# Refining a minibinder against a HigA antidote protein

The target is an addiction module antidote protein of the HigA family from Bacteroidota, possibly a single domain of it. The binder is a helical protein of 82 residues. All structures and binding outcomes here are computed, not measured.

Target sequence: MTKRLVLHPGLILKEDVLKSNKLTVASAAKLLGVPRIKLLHIVNEKTALTPDLAIRISKVFGGTAAIWLRMQMEYDLQVALANFEEEGVTLKEFEFS

Starting binder: EKKELVKEAIEELEFLKEIAIKDVGEDNEELKILYEDVKSKVLSASKNPKNTKDLKKELREFLRYFLRKFLRIVSRVKKKKQ

Predicted structure:
């Protein structure tokens, strides 16, 4: 079943880190040492939060790289599950002996 | 439908708790209190029904609240290890 409440880490970064601290995407990108457009796509949930960015975010804003990546992994999995369910493919479990 | 949204919110909260335990340990008291607080809020949302759109927004806000507070807990744990 596809979970409808899964959160893209970009949403957390935008709403609970940047907006709550009155930081613009431009100023946050400067703090993180990344191009502004790269960060903009992340906070708009257009692209995946990469391991490099997760490390940078954890060092600048807190948390751990692992927690940021786990959020992205769960988001990606739920999107993939939705797509897989839409395909309607039936797969059989391999029987290990 | 609204029961299903609440069920999904609880499942997501459990997933986030599992992530949090890996970072701060199962015995972290602040995490335990935070989890129970958010779980209570999620369950209470089903008692005060709104349209599905407003319920979904509220449940997402509870999950965001959990993550925001958890990030602060992790930062404190990291400072203590230094």
């Amino acid at each position: 079943m596809t979970k409808r409440l899964v959160l893209h880490p970009g949403l957390i970064l935008k709403e609970d880190v940047l907006k709550s601290n009155k930081l613009t995407v431009a100023s946050a990108a400067k703090l993180l040492g990344v191009p502004r457009i790269k960060l903009l796509h992340i906070v708009n949930e257009k692209t995946a939060l990469t391991p490099d960015l997760a490390i940078r975010i954890s060092k600048v804003f807190g948390g751990t790289a692992a927690i940021w990546l786990r959020m992205q992994m769960e988001y990606d999995l739920q999107v993939a599950l939705a797509n897989f369910e839409e395909e309607g493919v039936t797969l059989k479990e391999f029987e290990f002996s | 439908e609204k029961k299903e949204l609440v069920k999904e919110a609880i499942e997501e909260l459990e997933f986030l708790k599992e992530i949090a335990i890996k970072d701060v340990g199962e015995d972290n008291e602040e995490l335990k209190i935070l989890y129970e607080d958010v779980k209570s809020k999620v369950l209470s949302a089903s008692k005060n029904p709104k349209n599905t759109k407003d319920l979904k927004k509220e449940l997402r806000e509870f999950l965001r609240y959990f993550l925001r507070k958890f990030l602060r807990i992790v930062s404190r744990v990291k400072k203590k290890k230094q």

The binder meets the target through helices 1 and 3. Along helix 1, E8 forms a salt bridge with target R4, F15 lies against target E74, and I19 rests on target I67 and R70. Along helix 3, L59, L67 and L71 cover hydrophobic target residues, R64 and R68 pair with target D16, and R60 and K78 hydrogen-bond to the target's backbone.

Each variant is compared with the reference, the best design up to that point. Changes always refer to binder residues.

## 1. K56L+S75N

On helix 3, K56 rests against target L5, while S75 only grazes target G62 and G63. Predicted binding improves, and this variant becomes the reference.

L56 contacts both R4 and L5 of the target, and N75 lies against G62 and hydrogen-bonds to the G63 backbone. Leucine suits a greasy neighbor, and an amide suits exposed backbone, so either change could be responsible.

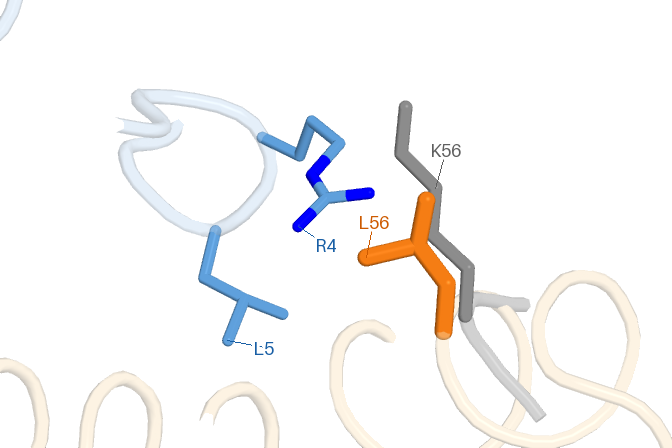
K56L beside target R4 and L5, with the old side chain in gray, the new one in orange and target residues in blue. Here and below, any dashes link polar atoms that lie close in one sampled model; the text goes by what most predictions agree on, which may be fewer bonds.

## 2. L56M

L56 sits against target R4 and L5. With methionine here, predicted binding is essentially unchanged, so leucine stays.

M56 keeps only the R4 contact, while binder R60 takes up packing against target L5, which may compensate.

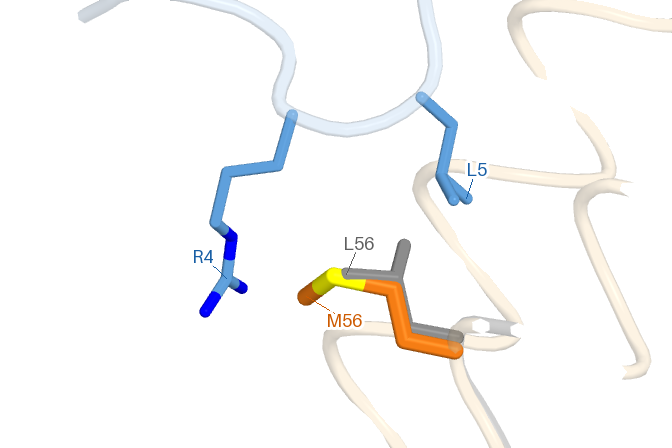
L56M with target R4 and L5.

## 3. R64D+N75A

R64 runs along target L11, I12 and E15 and pairs with D16. N75 bonds to the backbone of target G63. Predicted binding drops sharply, and the variant is discarded.

No reliable bound arrangement emerges. Aspartate would bring negative charge to an acidic patch, and alanine has no side-chain hydrogen bond to offer. Both are plausible causes.

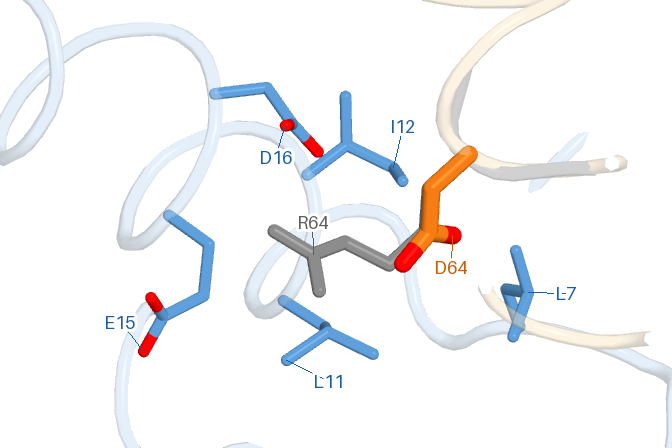
R64D, overlaid on the reference pose, near target I12, E15 and D16.

## 4. F15Y+D23N+K78H

F15 lies against target E74, D23 hydrogen-bonds to target T64, and K78 bonds to the backbone of target S58 and G63. Together, the changes greatly reduce predicted binding, and none is kept.

The binder's placement becomes uncertain. Histidine lacks lysine's reach and dependable charge, but the other changes could matter too.

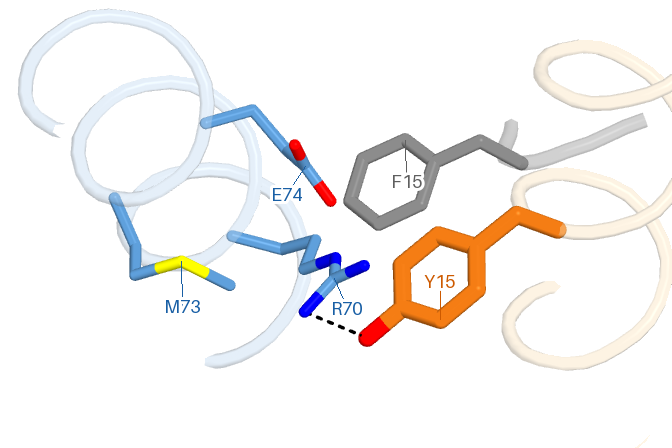
F15Y beside target R70, M73 and E74.

## 5. I19A

I19, on helix 1, nestles against target I67 and R70. Trimming it to alanine leaves predicted binding about the same, and the reference stands.

A19 hardly reaches either residue, which suggests that isoleucine's contacts contribute little in this design.

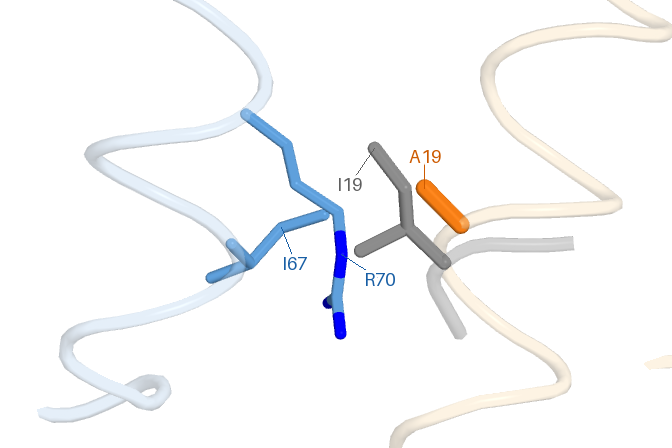
I19A with target I67 and R70.

## 6. F15Y+R64K+K78N

F15 touches target E74, R64 pairs with target D16, and K78 reaches the backbone of target S58 and G63. Predicted binding is reduced, so the changes are dropped.

The complex has no dependable pose. Lysine preserves the charge at 64 but lacks arginine's broad bonding group, while asparagine shortens and neutralizes 78. Their effects cannot be separated from the tyrosine's.

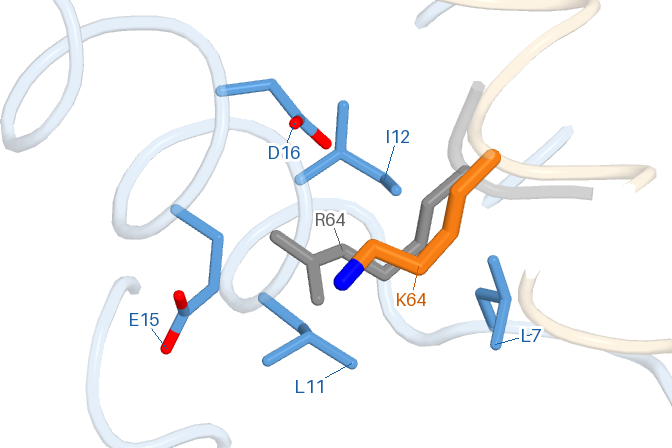
R64K near target I12, E15 and D16.

## 7. R60N

R60 hydrogen-bonds to the backbone of target R4 and leans on target L7. This single change causes a large fall in predicted binding, and arginine is retained.

The variant finds no well-defined position on the target. Asparagine can form hydrogen bonds, but is probably too short to reach the backbone and cover the leucine as arginine does.

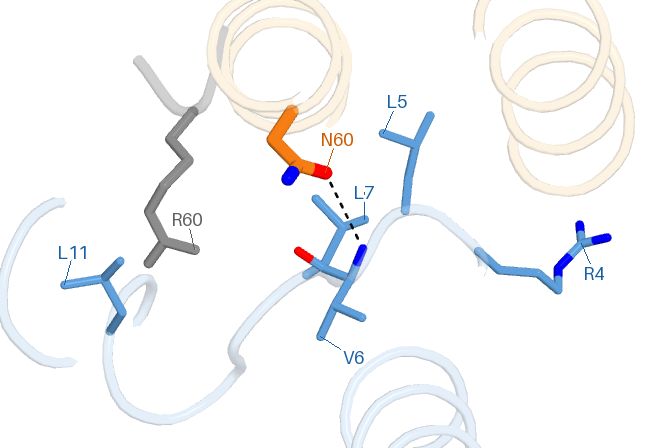
R60N beside target R4, L5, V6 and L7.

## 8. D23E

D23, on helix 1, touches and hydrogen-bonds to target T64. Glutamate improves predicted binding, giving a new reference.

E23 keeps the hydrogen bond and now packs against target I67. Its extra methylene probably supplies nonpolar contact while preserving the acidic tip.

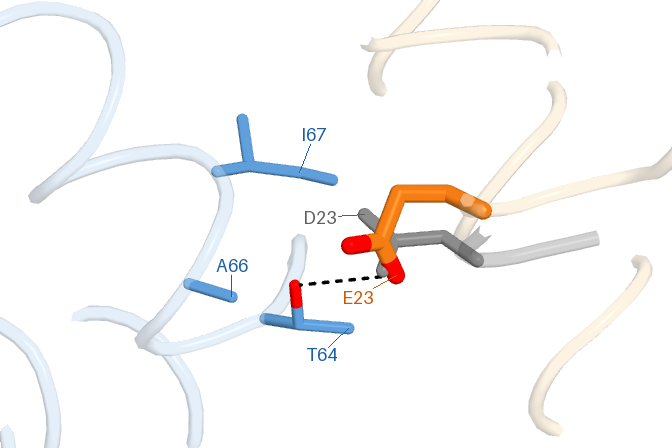
D23E with target T64, A66 and I67.

## 9. A9F+E11M+E23F

On helix 1, A9 and E11 just brush target L5 and K3, respectively, while E23 bonds to target T64. Predicted binding is much reduced, and the reference is kept.

No trustworthy pose is available to inspect. Phenylalanine at 23 cannot make the hydrogen bond, and a ring at 9 might crowd the interface, but neither is tested alone.

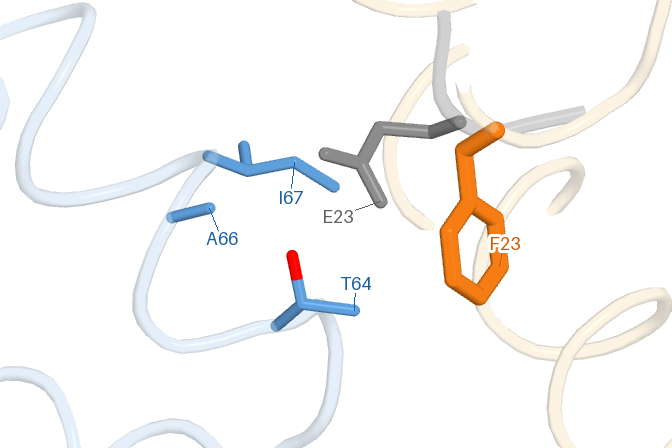
E23F, superimposed on the reference pose, near target T64, A66 and I67.

## 10. L5A+F15L

Binder L5 packs against target R4, and F15 against target E74. The pair reduces predicted binding and is set aside.

A5 only skims target L5, L15 scarcely meets E74, and binder E12 loses contact with target V6. Looser packing along helix 1 may explain the result, though neither position can be singled out.

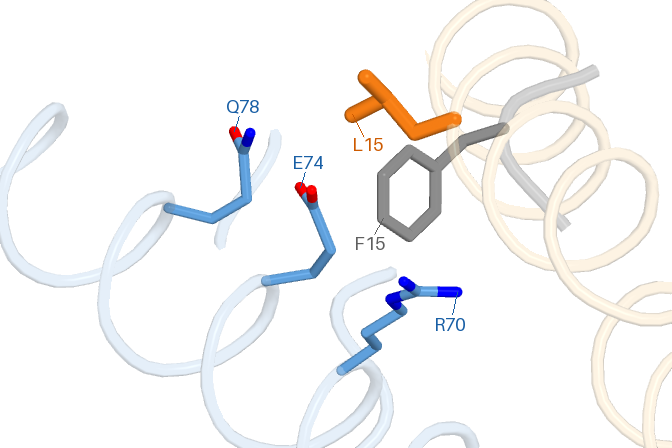
F15L with target R70, E74 and Q78.

## 11. I19L+L67V

I19 contacts target I67 and R70, while binder L67, on helix 3, covers target I12 and M71. Predicted binding improves greatly, and both changes carry forward.

In this model, L19 keeps R70 and V67 keeps I12. Binder F15 and L16 now reach target M71, and binder E12 hydrogen-bonds to the backbone of target L7. The reshaped side chains may let helix 1 settle more closely, so the benefit could lie with their neighbors.

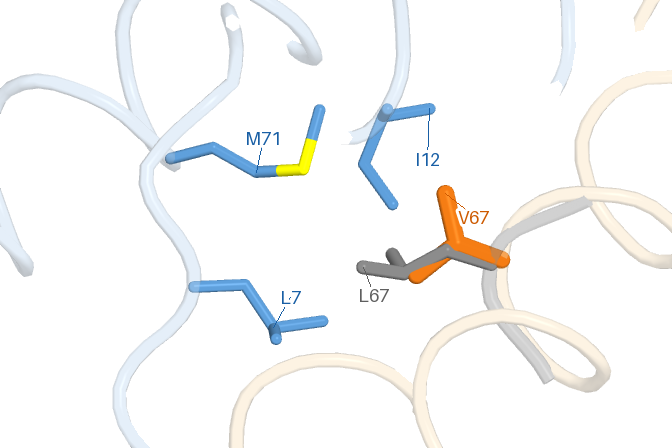
L67V beside target L7, I12 and M71.

## 12. F15A+E30D+F70L

F15 now lies on target M71 and E74, and F70 on target I67. E30, in helix 2, has no lasting target contact. Predicted binding improves, making this the reference.

A15 and binder L16 pack against target R70, which also gains a salt bridge from binder E12. L70 barely reaches target I67, D30 stays clear, and binder E11 loses a salt bridge to target K3. Removing the rings may allow a better fit around R70, although no change is isolated.

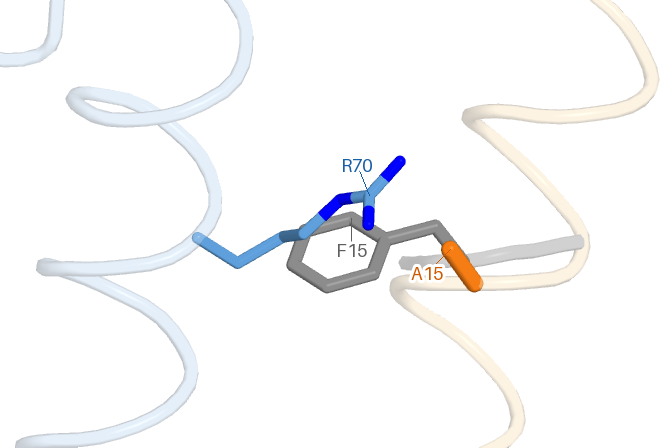
F15A near target R70, with the previous binder overlaid on the new pose.

## 13. L63Y+V74I

On helix 3, L63 touches target L7 and V74 touches target G63. Predicted binding is reduced, and neither change is adopted.

Both new residues keep those partners, but other contacts disappear: binder A15 with target R70, L59 with target L5, and R60 with the target V6 backbone. Added bulk may shift the binder.

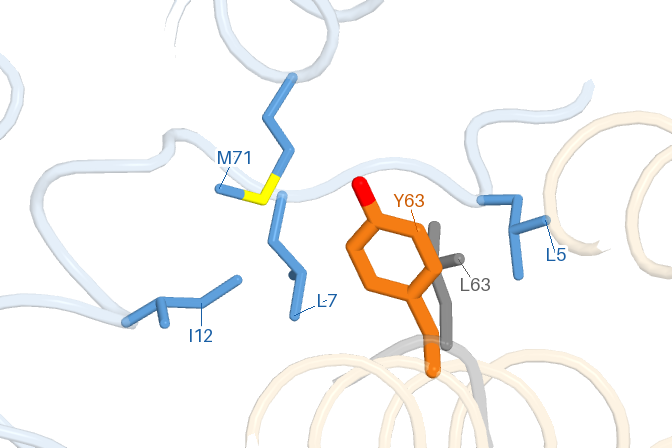
L63Y with target L5, L7, I12 and M71.

## 14. R68K+V74I

R68 forms a salt bridge with target D16, and V74 sits on target G63. There is no clear change in predicted binding, so the reference remains.

K68 still touches D16 without the salt bridge, suggesting that this bridge is dispensable here. I74 keeps its contact and appears tolerated, pointing toward L63Y as the likelier problem in variant 13.

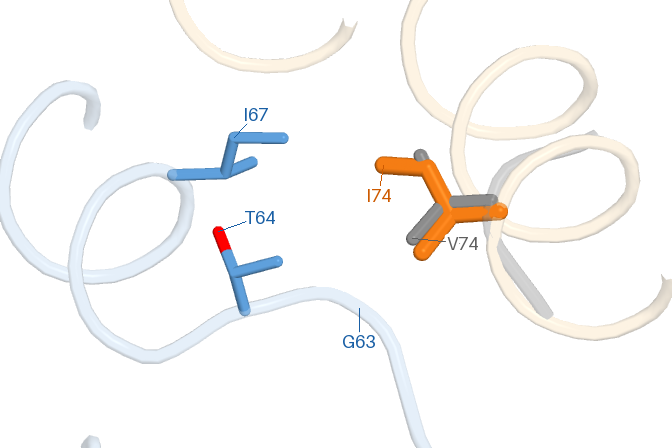
V74I beside target G63, T64 and I67.

## 15. K78E

K78 hydrogen-bonds to the backbone of target S58 and G63. Reversing its charge reduces predicted binding severely, and lysine stays.

E78 makes no persistent target contact. Lysine can donate hydrogen bonds to backbone carbonyls where a target helix ends, whereas charged glutamate cannot and is probably repelled. The earlier histidine and asparagine variants are consistent with a need for a long, positive donor.

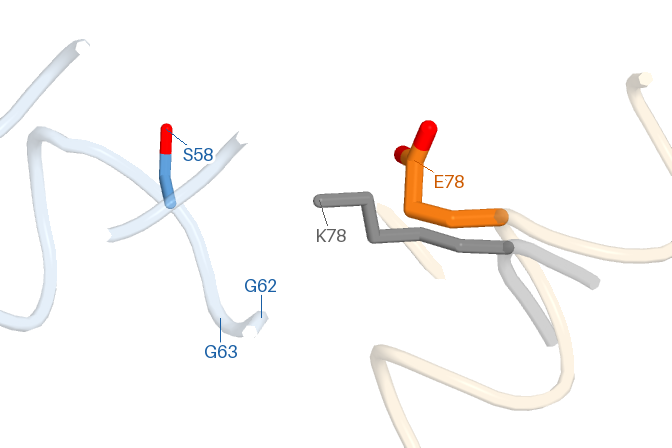
K78E with target S58, G62 and G63.

## 16. K53D+L63Y

K53, on helix 3, has no regular contact with the target, while L63 rests on target L7. Predicted binding declines, and the variant is not kept.

D53 remains out of contact. Y63 touches target V6 and L7, yet binder A15, L59 and R60 lose the same contacts as in variant 13. This repetition implicates tyrosine's bulk, though L63Y is never tried alone.

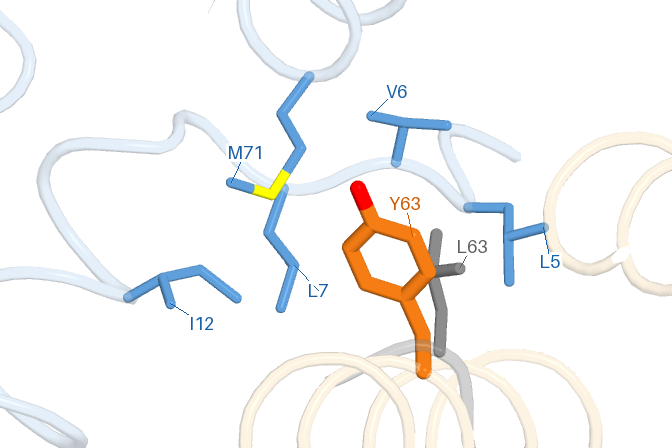
L63Y among target L5, V6, L7, I12 and M71.

## What the predictions favor

The best design is variant 12, carrying F15A+I19L+D23E+E30D+K56L+L67V+F70L+S75N. Its predicted binding is greatly improved over the start, and its interface is modelled with confidence.

Final binder: EKKELVKEAIEELEALKELAIKEVGEDNEDLKILYEDVKSKVLSASKNPKNTKDLLKELREFLRYFVRKLLRIVNRVKKKKQ

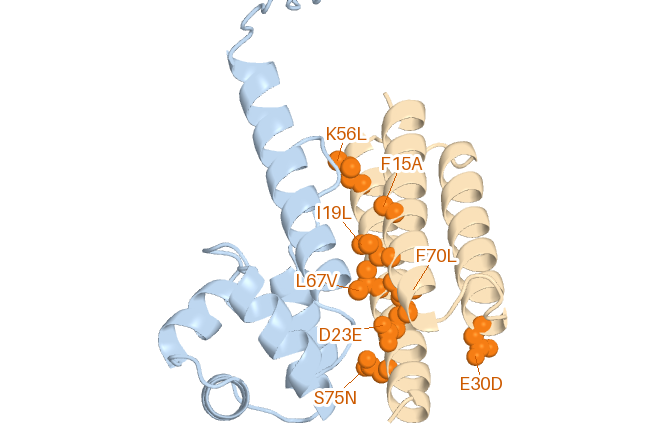
The final complex, with the target in pale blue, the binder in pale orange and side chains that differ from the start as orange spheres.

The predictions favor long, positive hydrogen-bond donors facing exposed target backbone: R60 at the N-terminal loop, and K78 at S58 and G63, with N75 alongside. Single changes give the clearest evidence for R60 and K78. R64 also looks worth keeping opposite target D16, while position 68 tolerates lysine.

Between these polar anchors, moderate aliphatic side chains are favored: L56, L59 and L63 over target L5 and L7, V67 over I12 and M71, and L71 against W68. On helix 1, A15, L16 and L19 fit around target R70, while glutamates at 8, 12 and 23 meet target R4, R70 and T64, respectively.

The predictions argue against shortening R60 or making 78 acidic. With less certainty, because the changes come in combination, they also disfavor an acid at 64 and aromatic rings at 23 or 63.